Target, bacterial ferrous iron transport protein A: MSDQCHLACSLLELSPGQEGVVDTLEVEPEDNGRLLRLGLTPGRRITLMRKGHGCIISTAGARIAIDERLAAKIYIVREEEIRQ

Starting antibody Fv, numbered sequentially along each chain: VH: QVQLVQSGAEVKKPGASVKVSCKASGYTFSYYGISWVRQAPGQGIEWMGWIVPKNGLTNYAQKVQGRVTMTTDRSTSTAYMDLRSLRSDDTAVYYCARIQLKERSSGGFSVPISVWGQGTTVTVSS VL: DVVMTQSPLSLPVTLGQPASISCRSSQSLVNSNGNNLLNWFQQRPGQSPRRLIYKASIRASGVPDRFSGSGSGTDFTLKISRVEAEDVGFYYCMQGFESPLTFGGGTKVEIK

Folding the sequences together gives this model.
Amino acid sequence: MSDQCHLACSLLELSPGQEGVVDTLEVEPEDNGRLLRLGLTPGRRITLMRKGHGCIISTAGARIAIDERLAAKIYIVREEEIRQ
Amino acid sequence: QVQLVQSGAEVKKPGASVKVSCKASGYTFSYYGISWVRQAPGQGIEWMGWIVPKNGLTNYAQKVQGRVTMTTDRSTSTAYMDLRSLRSDDTAVYYCARIQLKERSSGGFSVPISVWGQGTTVTVSS
Amino acid sequence: DVVMTQSPLSLPVTLGQPASISCRSSQSLVNSNGNNLLNWFQQRPGQSPRRLIYKASIRASGVPDRFSGSGSGTDFTLKISRVEAEDVGFYYCMQGFESPLTFGGGTKVEIK
Repeated sequence: MSDQCHLACSLLELSPGQEGVVDTLEVEPEDNGRLLRLGLTPGRRITLMRKGHGCIISTAGARIAIDERLAAKIYIVREEEIRQ
Repeated sequence: QVQLVQSGAEVKKPGASVKVSCKASGYTFSYYGISWVRQAPGQGIEWMGWIVPKNGLTNYAQKVQGRVTMTTDRSTSTAYMDLRSLRSDDTAVYYCARIQLKERSSGGFSVPISVWGQGTTVTVSS
Repeated sequence: DVVMTQSPLSLPVTLGQPASISCRSSQSLVNSNGNNLLNWFQQRPGQSPRRLIYKASIRASGVPDRFSGSGSGTDFTLKISRVEAEDVGFYYCMQGFESPLTFGGGTKVEIK
């Protein structure tokens, strides 16, 4: 029911259940360090578990809550787009 | 981090061509598109077209259709805009910009701009 | 083509005072997800544009919180809560909803 990202899109633009790989973190340096410590780096595979104002994602068996401001700045390539 | 770096200023005569380059870094080039816009002296911003590096799909503004060719080189993460048959009213600062590509449920694509290049001044004078 | 209309065209403001810029589109910019695909860009003198606000209300990375965007559908507003000297320049709204991409005519913010 949503507009569909072709290529890269922000984490907020995924639907629950979709998987993808982190492409870029286009955030301030202090937020970048925090996301890195949570395991969110370019190349990391994630699954979107739940979406509201922010996001709950699953990565490496852990669930992580990402607020809306940060989720809008994390770019993901959906699994389907990677195969090309 | 995410950056678009354009080629240097050009001075051209009417009837010539110009090719502006736009080198991307800090992100995966093929996962985004590139739009070109221009801004004539003292004027607003005018869209020229966009290109998707992954498959070469282009969409050109009607005003420049037939005179513009947009290309990419994925191996160098570089986009190019070639404008031919230059006229004095083509004098402008030309910008490349990174876009996303979103298919609308109503059909067609939304192409929001996120990052701009530094600009390339092209002056066309006789 | 979607026509973007900005007002005012010129906005002289006293330092430390608020500024407000209006942008109207000739058609709704709301997508099927409920997002307004309206962007605001700042162009300081002699510089390229930079993104301030996207999706009508989300501040881009590095943008001070004195900038805020609001509005929905066809009517949008950019506000600067306390204008600083570095805010001088041109401000443009842009729709990325459909091709051709179209921009408002720009608003020149200057210190009076």

All structures and effects on binding are computed estimates, untested by experiment.

## Trial 1

Would heavy T to N at position 28 and heavy R to H at position 98 improve the starting design, our first template?

Result: Probably not; it looks far worse. In the template, heavy T28 hydrogen-bonds to target D23 and heavy R98 forms a salt bridge with target E26. The variant has no reliable pose, but a shorter, mostly neutral histidine probably cannot keep that bridge.

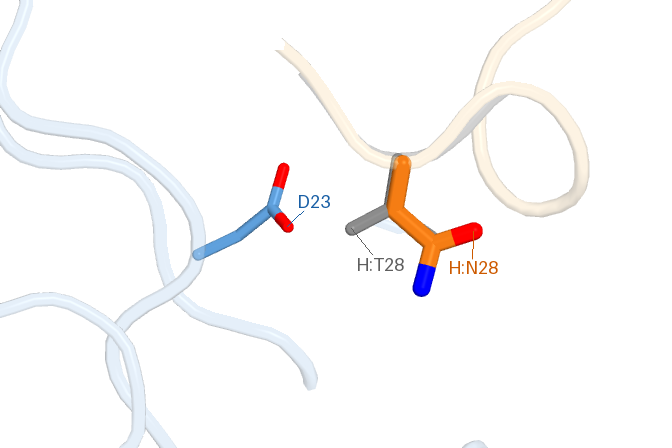
Heavy T to N at position 28 near target D23, overlaid on the template's pose, with the old side chain gray, the new orange and target residues blue. Dashes in these pictures mark polar contacts in a single prediction; a bond that most other predictions lack is treated as absent in the text.

## Trial 2

Do heavy Q to I at position 100 and heavy K to S at position 102 reduce affinity?

Result: Yes, predicted affinity falls. In CDR-H3, Q100 hydrogen-bonds to target E13 and the A8 backbone and rests against Y75, while heavy K102 pairs with E13. The new contacts are uncertain, and neither mutation can be blamed alone.

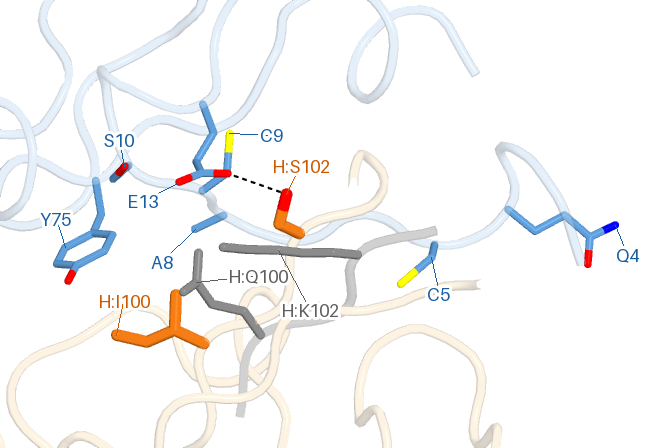
Heavy Q to I at position 100 and K to S at 102, with target A8, E13 and Y75.

## Trial 3

Will the target be bound less tightly after heavy T to V at position 28 and heavy R to K at position 98?

Result: Yes, far less tightly, by prediction. Valine lacks the hydroxyl for target D23, and lysine keeps the charge facing target E26 but has less reach. Either could matter, as the pose is unresolved.

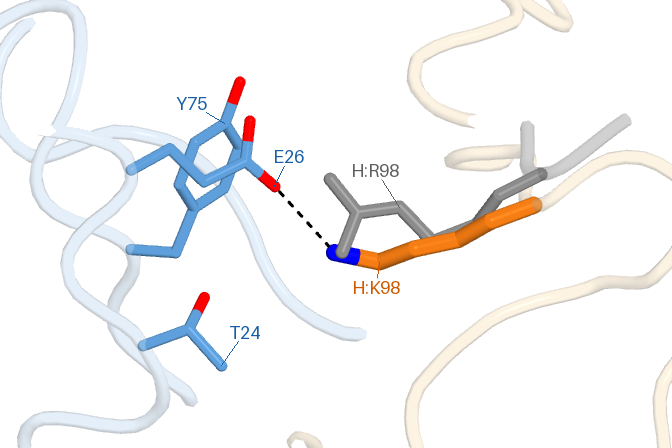
Heavy R to K at position 98, with target T24, E26 and Y75.

## Trial 4

Which binds more tightly, the template or a variant with heavy F to Q at position 109 and light S to M at position 32?

Result: The template, by a wide predicted margin. Heavy F109 lies against target H6, and light S32 hydrogen-bonds to target M1 and D3. The variant cannot be placed reliably, but losing the ring or the hydroxyl may be costly.

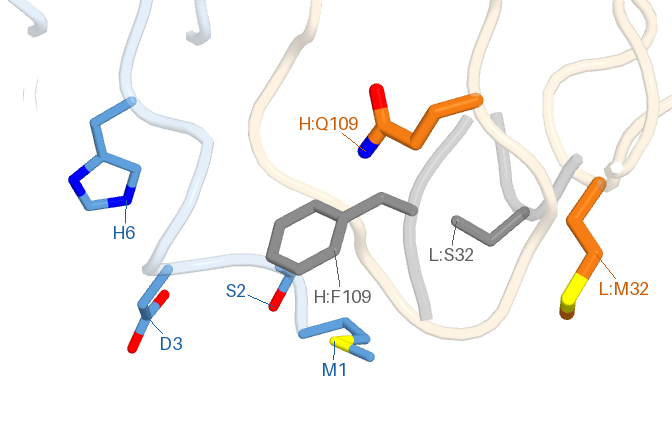
Light S to M at position 32 and heavy F to Q at 109, with target M1, D3 and H6.

## Trial 5

Would heavy R to Q at position 104 with light I to N at position 58 bind better or worse than the template?

Result: Far worse, the prediction says. Heavy R104 only grazes target D3, while light I58 sits against A72 in a target helix. Asparagine may suit that nonpolar contact poorly, though no clear pose confirms it.

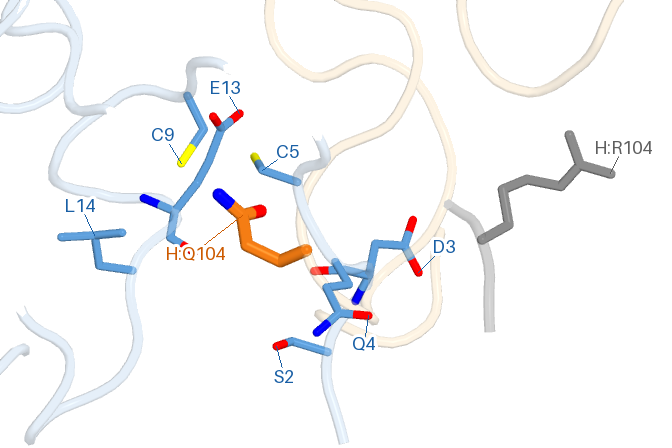
Heavy R to Q at position 104, overlaid on the template's pose, near target D3, Q4 and C5.

## Trial 6

Would heavy S to Y at position 105 and light N to R at position 31 make the binder better?

Result: Probably not; it looks much worse. Both original residues hydrogen-bond to target D3, heavy S105 through its backbone. The new arrangement is unknown, but larger side chains may crowd the target's N-terminus.

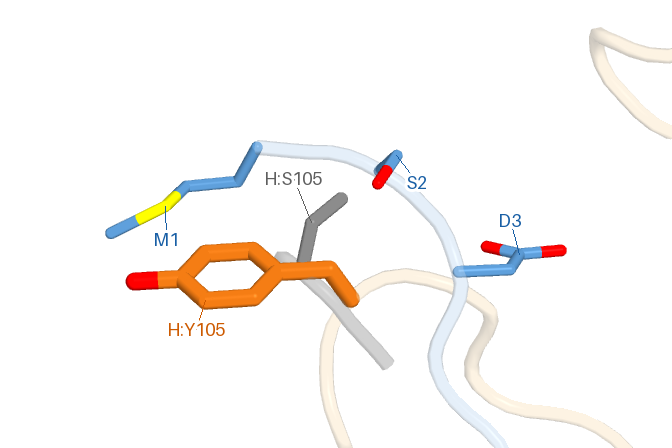
Heavy S to Y at position 105, with target M1, S2 and D3.

## Trial 7

Do heavy Y to F at position 31 and light S to K at position 32 reduce affinity?

Result: Yes, computed affinity drops. Heavy Y31 touches target V77 and bonds backbone to backbone with A8, both still possible for phenylalanine. Losing the light S32 hydroxyl beside target D3 seems the likelier cause, although the pose is uncertain.

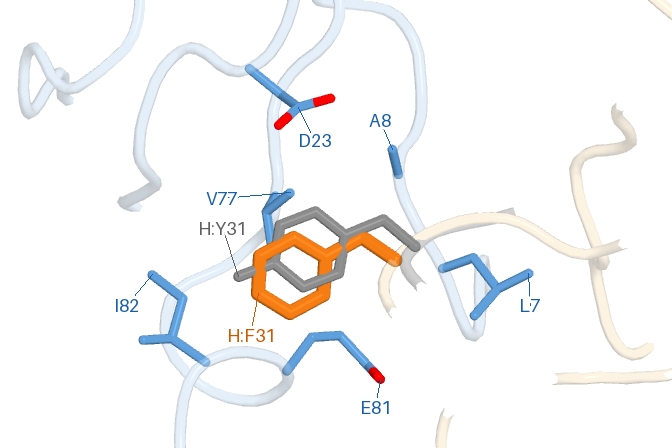
Heavy Y to F at position 31, with target L7, A8 and V77.

## Trial 8

Will the target be bound less tightly after heavy K to S at position 54 and heavy R to W at position 98?

Result: Yes, modeled binding is far weaker. Heavy K54 in CDR-H2 forms a salt bridge with target E81, as heavy R98 does with E26. No dependable pose emerges, but neither replacement can supply the positive charge.

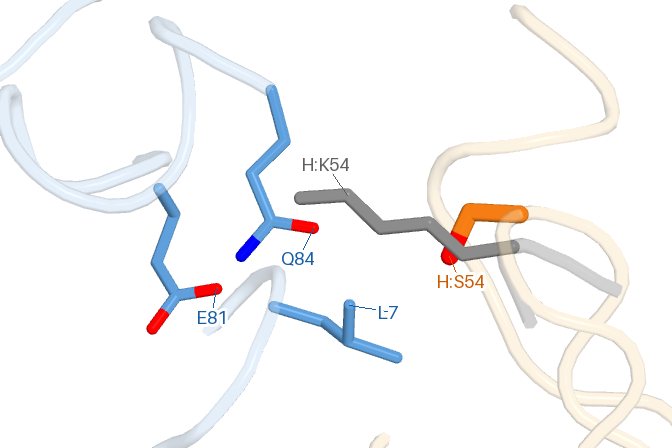
Heavy K to S at position 54, overlaid on the template's pose, with target L7, E81 and Q84.

## Trial 9

Which binds more tightly, the template or a variant with heavy K to L at position 54 and light A to S at position 60?

Result: The template is predicted to. Leucine cannot repeat the polar bonds of heavy K54 to target E81, and light A60 only brushes target K73. With the new contacts unknown, the cause stays open.

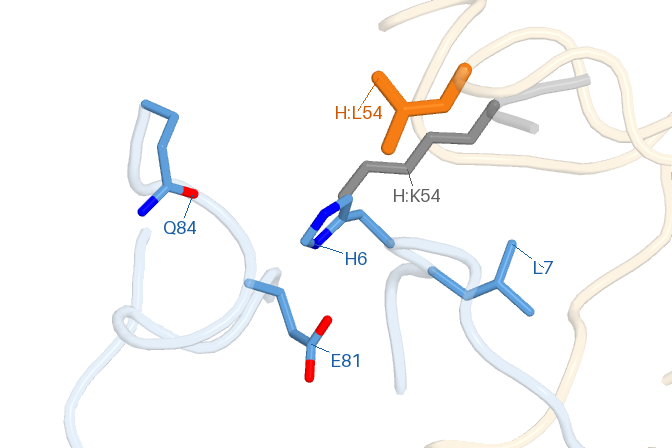
Heavy K to L at position 54, with target L7, E81 and Q84.

## Trial 10

Would heavy F to G at position 109 with light S to P at position 32 bind better or worse?

Result: Far worse, by prediction. Glycine removes the ring beside target H6, and proline removes the hydrogen-bond donors facing target M1 and D3. Both may also alter loop shape, though the pose is undetermined.

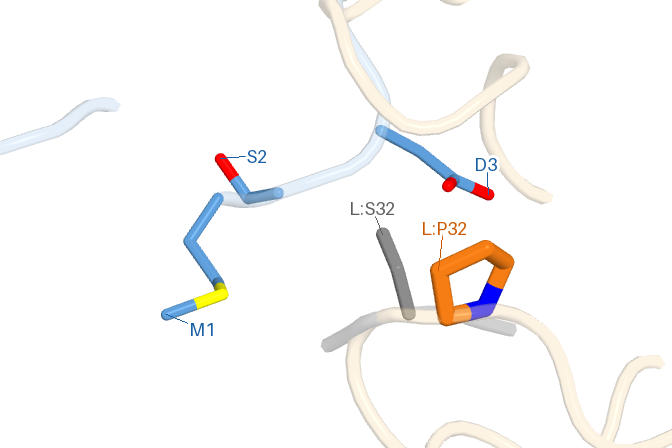
Light S to P at position 32, overlaid on the template's pose, with target M1, S2 and D3.

## Trial 11

Would heavy Q to W at position 100 and heavy S to L at position 114 make the binder better?

Result: Probably not; it looks worse. Heavy S114 has no lasting target contact, while heavy Q100 sits among target A8, E13 and Y75. Tryptophan may be too bulky there, but there is no trustworthy pose to check.

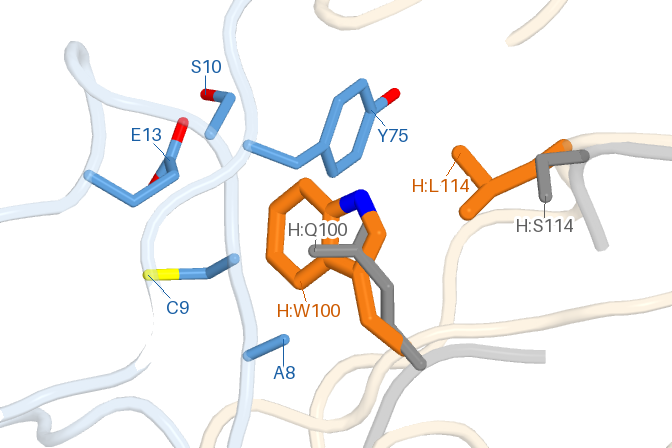
Heavy Q to W at position 100 and S to L at 114, with target A8, E13 and Y75.

## Trial 12

Do heavy Y to E at position 31 and light S to A at position 61 reduce affinity?

Result: Yes, predicted affinity falls sharply. Glutamate puts a charge where a ring met nonpolar target V77, and alanine lacks the hydroxyl that bonded to target E28. The variant's placement is unclear, and either change could contribute.

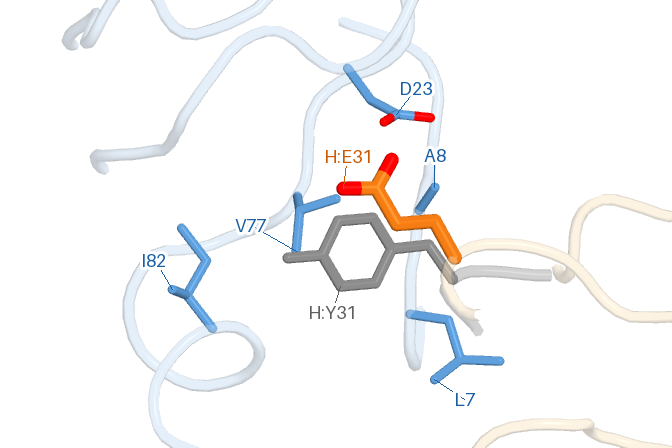
Heavy Y to E at position 31, overlaid on the template's pose, with target L7, A8 and V77.

## Trial 13

Will the target be bound less tightly after heavy S to T at position 114 and light R to D at position 59?

Result: No, more tightly, by prediction, and this variant becomes the template. Heavy T114 gains a faint contact with target Y75. Light D59 in CDR-L2 grazes target K73, as arginine did, and its negative charge may suit that lysine better. Heavy Q100 loses its bond to the target A8 backbone, so the contacts explain little of the gain.

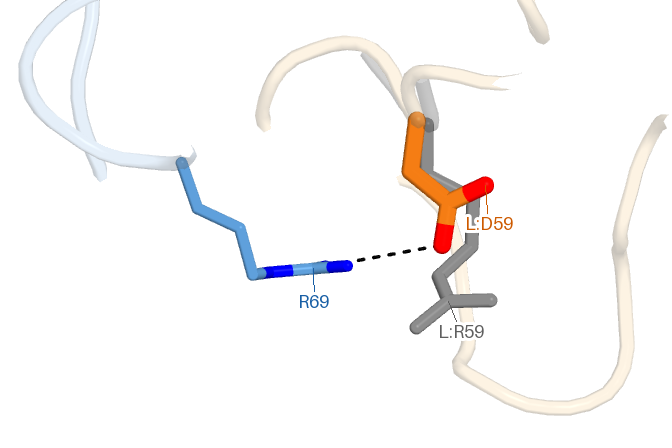
Light R to D at position 59, with target R69.

## Trial 14

Which binds more tightly, the new template or a variant with heavy T to S at position 28 and heavy Q to I at position 100?

Result: The variant, by a large predicted margin, and both mutations carry forward. Heavy S28 keeps the hydrogen bonds to target D23. Heavy I100 gives up the bond to target E13 but packs against A8, C9 and Y75, a patch that plausibly favors a nonpolar side chain. The same isoleucine fared worse in trial 2, so its context seems to matter.

Elsewhere, heavy Y31 gains contacts with target L7 and E79. Heavy K54 loses its bond to the target E81 backbone, and heavy L101 and F109 lose interactions with target H6.

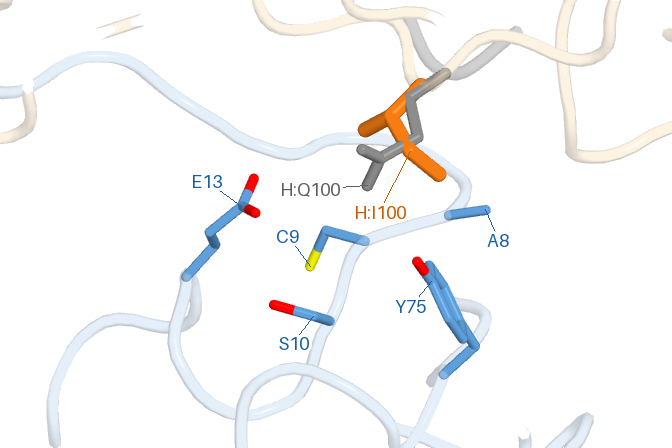
Heavy Q to I at position 100, with target A8, C9, E13 and Y75.

## Trial 15

Would heavy N to D at position 55 with heavy K to Q at position 102 bind better or worse?

Result: Better, as modeled, giving a new template. Heavy N55 only skimmed target I82, whereas D55 hydrogen-bonds to target H6. Heavy Q102 still rests against target E13 but forms no salt bridge.

Heavy L101 regains its backbone bond to target H6, and both it and heavy E103 now pack there. This may outweigh the bonds lost from heavy Y31 to target A8 and E79, and from heavy K54 to E79.

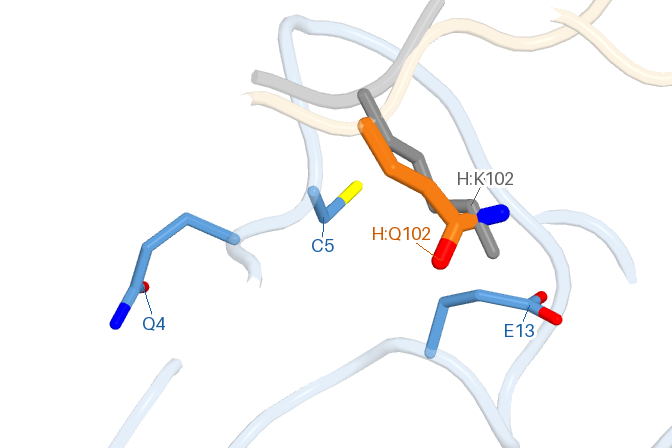
Heavy K to Q at position 102, with target Q4, C5 and E13.

## Trial 16

Would heavy Y to F at position 31 and heavy E to R at position 103 make the binder better?

Result: Probably not; it looks about the same, and the template stays. Heavy F31 keeps the contacts with target L7 and V77, suggesting the hydroxyl is dispensable here. Heavy R103 retains the backbone bond to target Q4 but loses glutamate's contacts with H6, with no clear net effect.

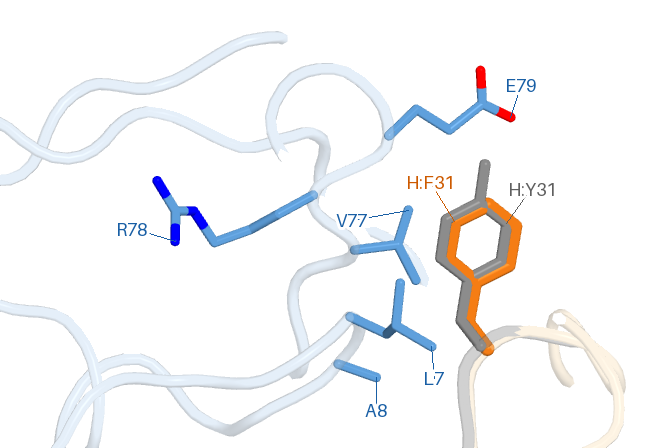
Heavy Y to F at position 31, with target L7, A8 and V77.

## What the target wants

The best design combines the mutations of trials 13, 14 and 15, and is predicted to bind far better than the start: VH: QVQLVQSGAEVKKPGASVKVSCKASGYSFSYYGISWVRQAPGQGIEWMGWIVPKDGLTNYAQKVQGRVTMTTDRSTSTAYMDLRSLRSDDTAVYYCARIILQERSSGGFSVPITVWGQGTTVTVSS VL: DVVMTQSPLSLPVTLGQPASISCRSSQSLVNSNGNNLLNWFQQRPGQSPRRLIYKASIDASGVPDRFSGSGSGTDFTLKISRVEAEDVGFYYCMQGFESPLTFGGGTKVEIK

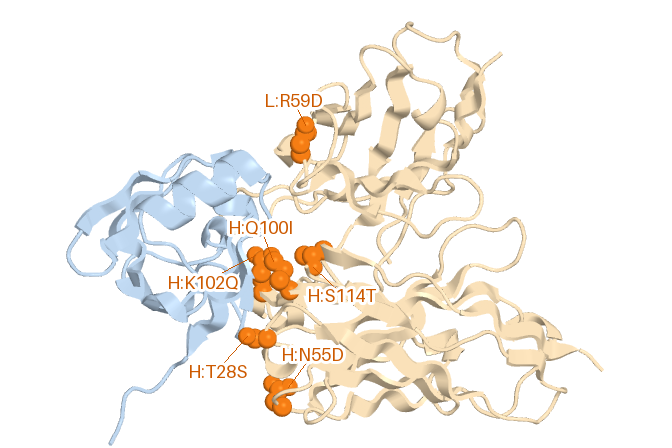
The final complex, with the target pale blue, the binder pale orange and changed side chains as orange spheres.

Because mutations came in pairs, the role of each is inferred. The predictions favor a hydroxyl at heavy 28 for target D23, arginine at heavy 98 for E26, and an aromatic ring at heavy 31 for L7 and V77. Around target Y75, they favor isoleucine at heavy 100 and threonine at heavy 114.

Along the target's N-terminal stretch, they favor small polar residues at light 31, light 32 and heavy 105 for D3. Target H6 is held by the heavy 101 backbone, aspartate at heavy 55 and phenylalanine at heavy 109. Neutral glutamine suffices at heavy 102, with light K55 still pairing with target E13. Light I58, D59 and S61 suit target A72, K73 and E28, respectively.

The predictions argue against replacing heavy R98, heavy K54 or light S32, crowding target D3, putting tryptophan at heavy 100, or placing an acid at heavy 31.